User: A phenylalanine on a helix marks this site on a putative zinc ribbon domain-containing protein, beside a methionine and cysteine-bearing loops. How does a nanobody meet it?

Target: MKTCIACGMPMKDASEFAAGDLSKDYCVHCARPDGSMQSYTEKLDGFSSFIMKTQGLNKEVADETARNIMKTLPAWQ

Starting nanobody: QLQLVESGGGLVQAGGSMRLSCAASRNIVLDAIGWHRQAPGKQRELVAKIFNTPQTYADSVKGRFTISRDNTKNTVYLQMNSLKVEDTAVYYCAARGLYGKEPYWGQGTQVTVSS

Structure prediction before any mutation:
């Protein structure tokens, strides 16, 4: 089972891969509408928003948490 | 699909301690994990939540309960100290993924605090 290089989520079915393309190493959620991978800033904003929503933390703390998570992911090393 | 199994509940005297475990069927490093509880006749309430490092607690348990996780075991813990009768409830583990709208829930484990 492949793991998305940009967010770390597993990808099993073709529908989970960017553009439904099994040769991609990033998932549909980390792709832009044209199928290209989101930038660091775009993905940071996504992680940060999730952290703010689920943990109730301010933006500064959420951004730092997001940066720390992204340091562990292949796309952002 | 994610499965969550709580364990560690039981009977304990007030002032005592207990640790609950929530074992996940897959890696949950990127899931927002929470412990909730439901006392008889009450609505389910948030107790504690964790994502990566940041932790949040309900006011009623601050200083007494600690949420933590062991990523090598795909397990989240709730350490409960200085237990009170009011802590008696069924405790549920919940996990929400980055892209999921609804959390996955465990079956619950009963905690009973006797005076």
């Amino acid at each position: 089972m492949k793991t998305c290089i940009a967010c770390g989520m597993p990808m099993k079915d073709a529908s989970e891969f960017a553009a439904g393309d099994l040769s991609k190493d990033y998932c549909v959620h980390c792709a832009r509408p044209d199928g290209s991978m989101q930038s660091y800033t775009e993905k940071l904003d996504g992680f940060s928003s999730f952290i703010m929503k689920t943990q109730g933390l301010n933006k500064e703390v959420a951004d730092e948490t997001a940066r720390n998570i992204m340091k562990t992911l292949p796309a952002w090393q | 699909q994610l499965q969550l199994v709580e364990s560690g509940g039981g009977l304990v005297q007030a002032g005592g301690s207990m640790r609950l475990s929530c074992a996940a069927s897959r890696n949950i490093v990127l899931d927002a994990i929470g412990w909730h509880r439901q006392a008889p006749g009450k609505q389910r309430e948030l107790v504690a939540k964790i994502f990566n490092t940041p932790q949040t607690y309900a006011d009623s348990v601050k200083g007494r309960f600690t949420i933590s996780r062991d990523n090598t075991k795909n397990t989240v813990y709730l350490q409960m100290n200085s237990l009170k009768v009011e802590d008696t409830a069924v405790y549920y583990c919940a996990a929400r993924g980055l892209y999921g709208k609804e959390p996955y829930w465990g079956q619950g484990t009963q905690v009973t605090v006797s005076s």

Advisor: That phenylalanine is target F50, and binder A32, F51 and L98 all rest against it, one from each CDR loop. Numbering runs sequentially along each chain, without an antibody scheme. All structures and binding effects here are computed predictions, not laboratory measurements.

User: What does the first round, L98F in CDR3, do?

Advisor: It is predicted to destabilize the complex. Leucine fits against target M9, F47 and F50, whereas the variant has no reliable placement. The ring may be too bulky.

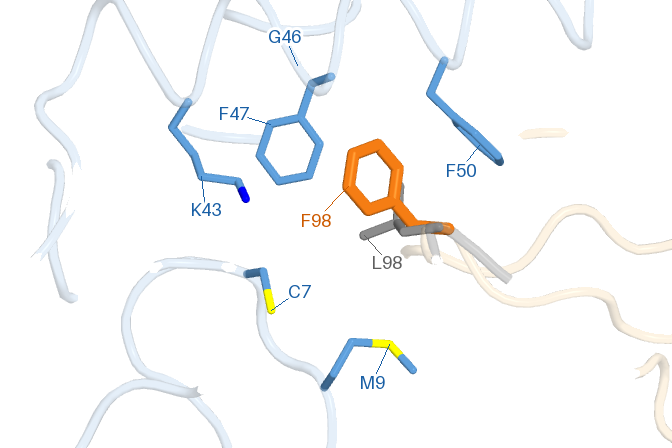
L98F near target M9, F47 and F50, with the old side chain gray, the new orange and the target blue. The close-ups each come from a single predicted structure, whose polar contacts are dashed; the text goes by what most predictions agree on, which may be fewer bonds.

User: And V29A in CDR1 with Y57E in CDR2?

Advisor: The pair is a predicted gain and becomes the working design. Neither position holds a steady target contact before or after. Binder K49 stops touching target T54, and binder T56 loses its hydrogen bond to the target Q55 backbone. These contacts don't explain the gain, and neither change can be credited alone.

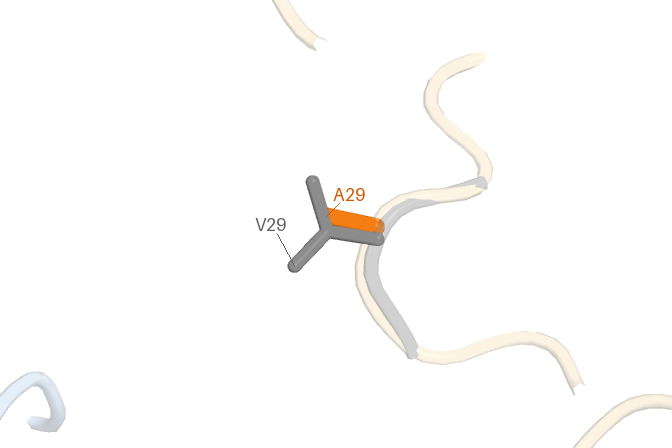
V29A, with no target residue near enough to draw.

User: What about A32S in CDR1 together with L98I?

Advisor: That scores below the working design. Alanine lies against target F50 and T54, beside the patch that leucine covers, and the variant cannot be placed confidently. Added polarity, altered branching or both could be responsible.

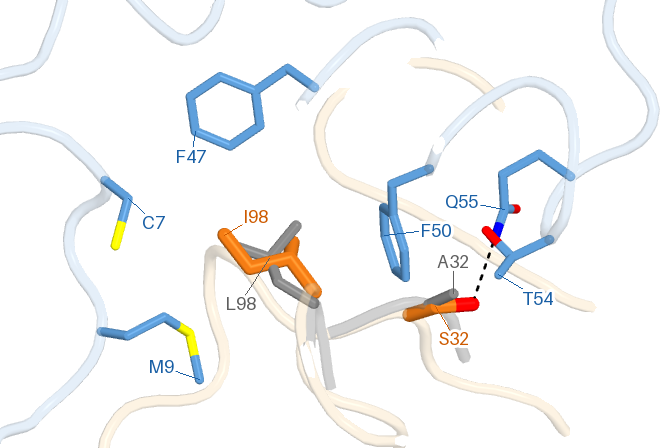
A32S and L98I with target M9, F47, F50 and T54.

User: How does Y99K in CDR3 fare?

Advisor: It is a large predicted loss. Tyrosine lies against target C7, M9 and H29 and hydrogen-bonds to target K43. Lysine yields no dependable pose, plausibly because it removes the ring and brings positive charge toward K43.

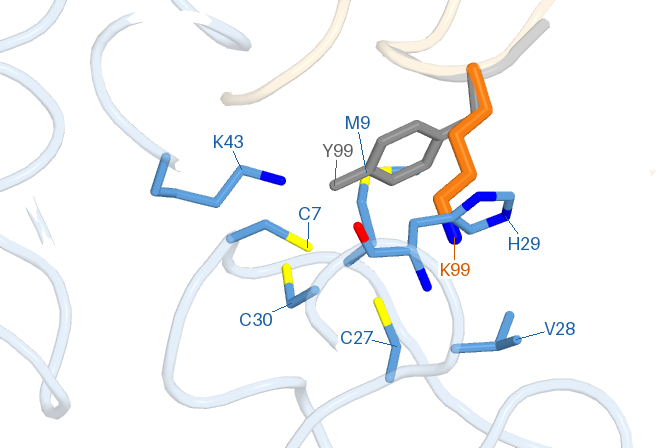
Y99K overlaid on the earlier pose, near target C7, M9, H29 and K43.

User: And L98I alone?

Advisor: The calculation disfavors it. Isoleucine reaches the same target residues, M9, F47 and F50, so the contacts offer no explanation. Branching nearer the backbone may fit less comfortably.

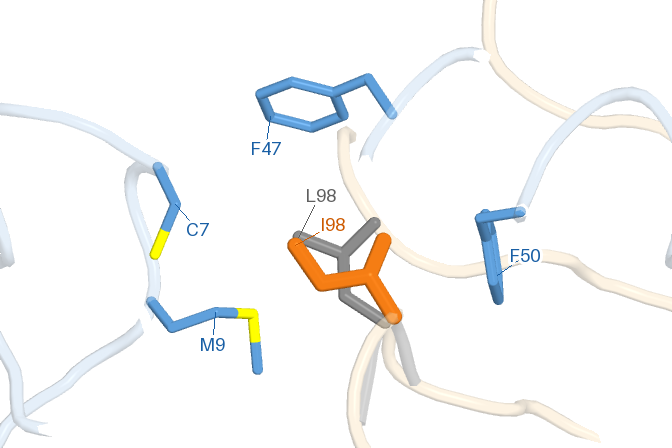
L98I against target M9, F47 and F50.

User: What happens with A32M?

Advisor: It scores far below the working design, with no trustworthy pose. The space alanine occupies against target F50 and T54 is probably too tight for methionine.

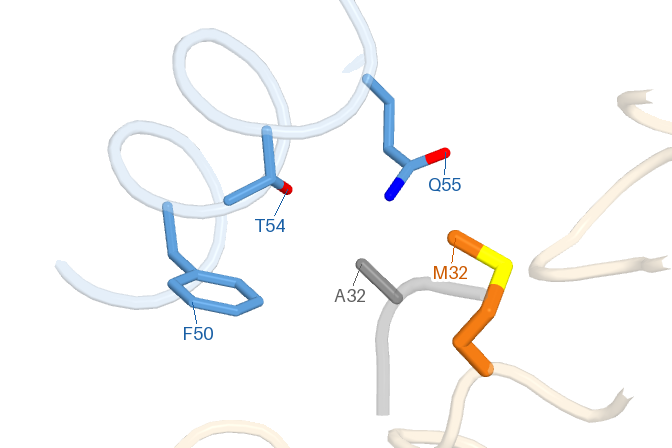
A32M beside target F50, T54 and Q55.

User: What about Y99W?

Advisor: It is predicted to destabilize the complex severely. No clear arrangement replaces tyrosine's contacts. Tryptophan is aromatic too, but it is larger and lacks the hydroxyl that probably engages target K43.

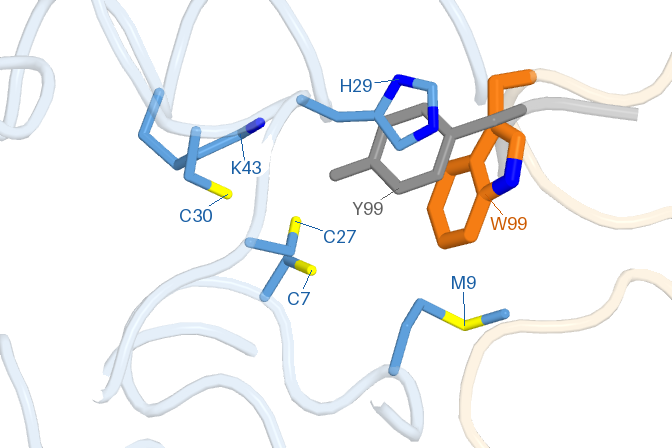
Y99W superimposed on the earlier pose, near target C7, M9, H29 and K43.

User: And K49H in CDR2?

Advisor: The calculation strongly disfavors it. Lysine lies along target Q55, while the histidine variant finds no convincing position. A short, mostly neutral ring may lack the necessary reach or charge.

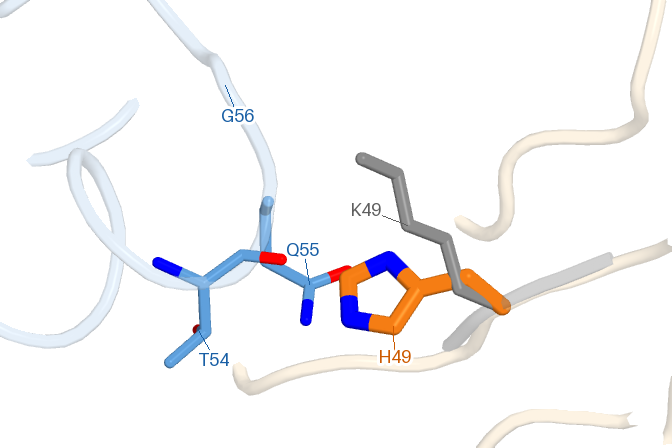
K49H on the earlier pose, with target T54, Q55 and G56.

User: What does P54V, also in CDR2, do?

Advisor: It is predicted to stabilize the complex and joins the working design. Proline touches target L57 and T65, and valine keeps only L57. Elsewhere, binder L30 gains target M9 and binder R96 meets target K53. Releasing proline's backbone constraint may let the nanobody settle better.

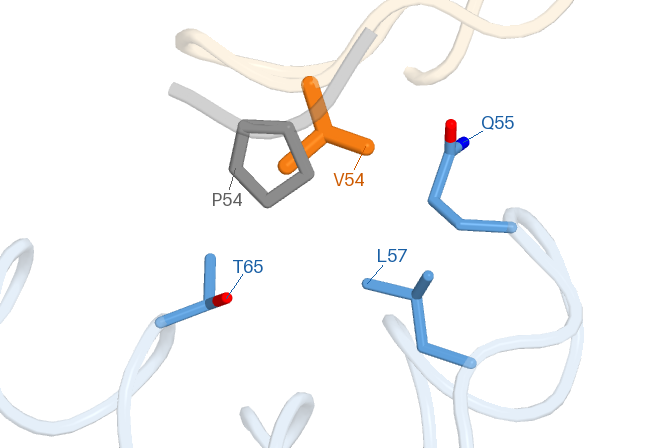
P54V near target Q55, L57 and T65.

User: How about L98V?

Advisor: A predicted loss follows. Valine trades target M9, F47 and F50 for C7, and the nanobody shifts, pulling its L30 off target G8 and M9. Valine seems too short to fill leucine's place.

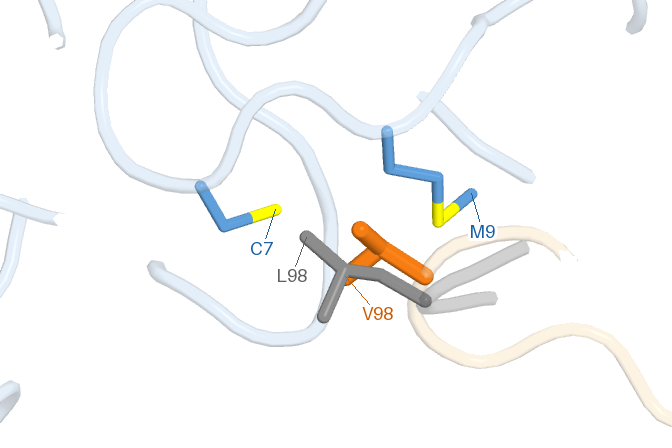
L98V near target C7 and M9, with the old binder overlaid on the new pose.

User: And L30T in CDR1?

Advisor: It scores below the working design. Leucine covers target G8 and M9, whereas threonine only grazes target C7, G8 and I69. The binder moves, and its A32 leaves target F50 and T54. A longer nonpolar side chain probably suits that strand better, since glycine leaves room for it.

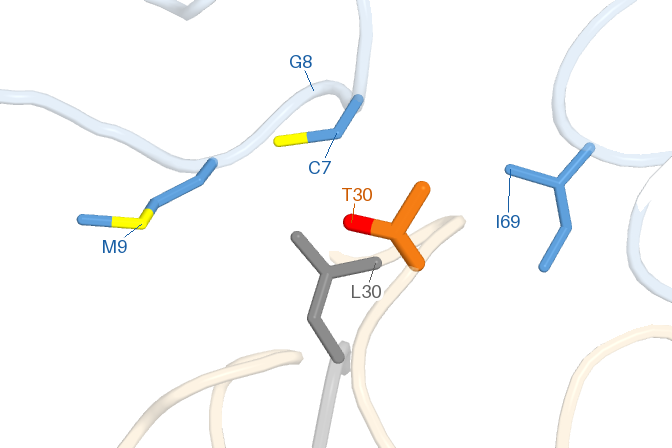
L30T with target C7, G8, M9 and I69.

User: What comes of K49F?

Advisor: The predicted loss is large. In the current model, lysine rests on target Q55 and hydrogen-bonds to its backbone. Phenylalanine touches target I51, Q55 and T65 in a rearranged complex, where binder F51 loses target I51 and Q55. The new packing apparently cannot compensate for the missing bond and displaced neighbor.

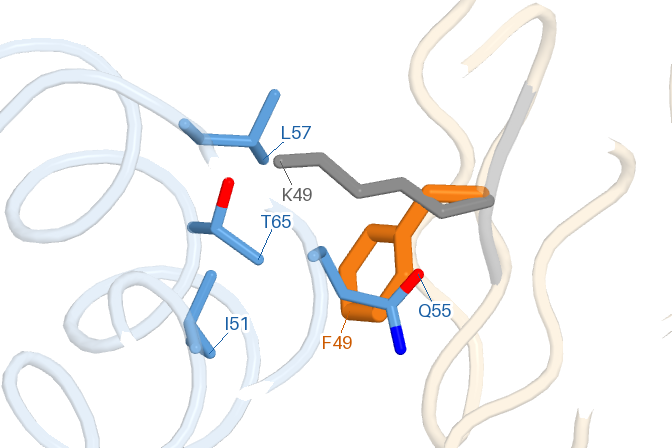
K49F near target I51, Q55, L57 and T65, with the old binder set onto the new pose.

User: What about R96L in CDR3?

Advisor: The calculation favors it, and it enters the working design. Arginine touches target K53, putting two positive charges close together. Leucine leans on target F50 instead, so the benefit likely combines relief of repulsion with hydrophobic packing.

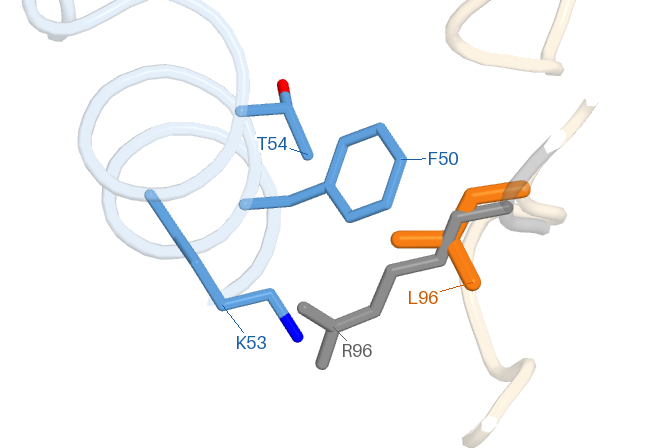
R96L beside target F50, K53 and T54.

User: How does K49F fare on this background?

Advisor: It scores far below the working design. Lysine here touches target Q55 and hydrogen-bonds to the backbone of target T54. A phenylalanine side chain cannot donate that bond, which may be why no reliable pose emerges.

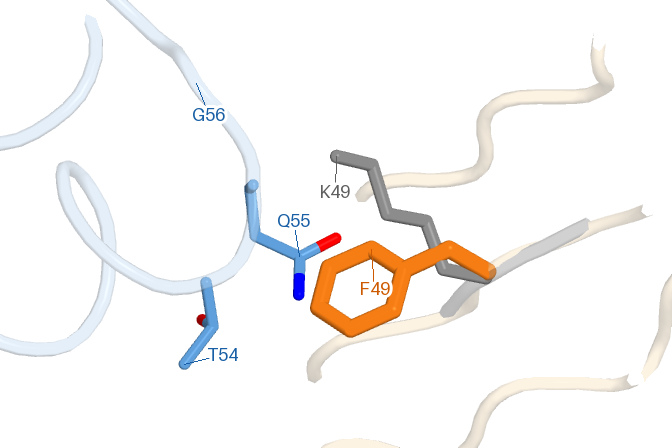
K49F overlaid on the earlier pose, near target T54, Q55 and G56.

User: And V54P?

Advisor: Restoring proline is predicted to destabilize the complex. It keeps target L57 and regains target T65, so touching more residues need not help. Backbone freedom again seems a plausible advantage for valine.

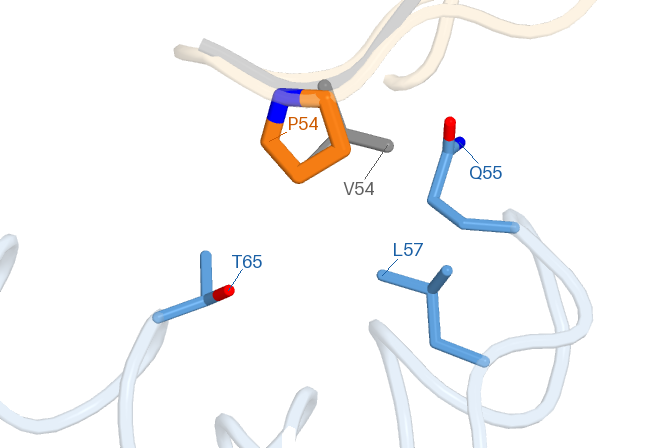
V54P with target Q55, L57 and T65.

User: What does Y99T do?

Advisor: It is heavily disfavored by the calculation, and the binder's placement becomes uncertain. Threonine keeps a hydroxyl but is probably too short to reach target K43 or cover target C7, M9 and H29.

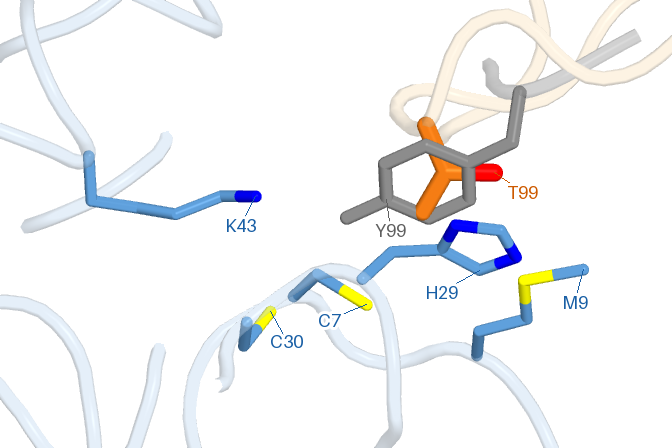
Y99T near target C7, M9, H29 and K43.

User: And a round combining K49Y with Y99T?

Advisor: Together they bring a large predicted loss, with no credible pose. They replace the side chains that hydrogen-bond to target T54 and K43. Y99T alone already scores far lower, so the share due to K49Y is unknown.

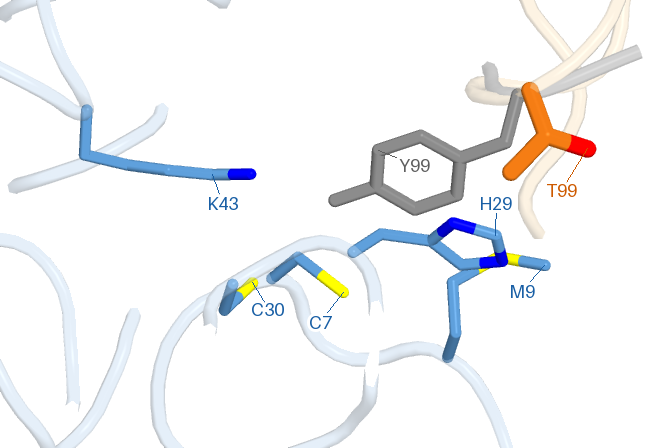
Y99T from the paired change, with target C7, M9, H29 and K43.

User: Which design ranks highest overall?

Advisor: The one carrying V29A, P54V, Y57E and R96L scores far above the start and has a confidently predicted interface.

Its sequence: QLQLVESGGGLVQAGGSMRLSCAASRNIALDAIGWHRQAPGKQRELVAKIFNTVQTEADSVKGRFTISRDNTKNTVYLQMNSLKVEDTAVYYCAALGLYGKEPYWGQGTQVTVSS

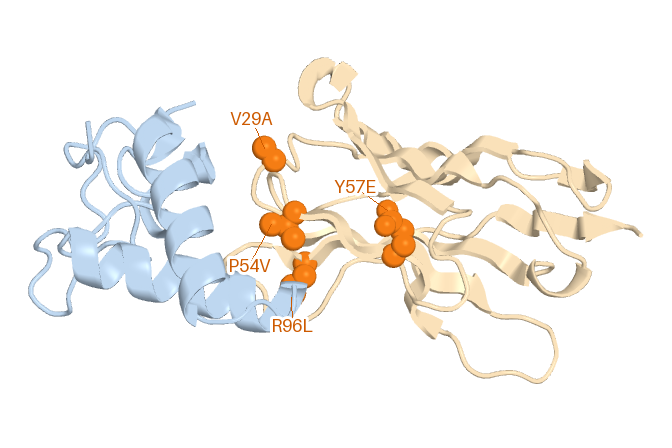
The whole complex, with the target pale blue, the binder pale orange and side chains differing from the start as orange spheres.

User: What does this target want from a binder?

Advisor: The predictions favor closely fitted nonpolar side chains around target M9, F47 and F50. Binder position 98 does better with leucine than with phenylalanine, isoleucine or valine. Leucine is also preferred at 30 and 96, and a small alanine at 32. Binder F51 and N52 add packing on the helices, though neither is varied.

Flanking that patch, the models favor two hydrogen-bonding anchors: binder Y99 reaching target K43, and binder K49 reaching the target backbone at T54 or Q55. Every variant replacing either is a large predicted loss. Valine is preferred to proline at binder 54, against target L57.

The calculations argue against bulk at binder 32, rings at 49, shorter side chains at 30 or 98, and a positive charge at 96 facing target K53.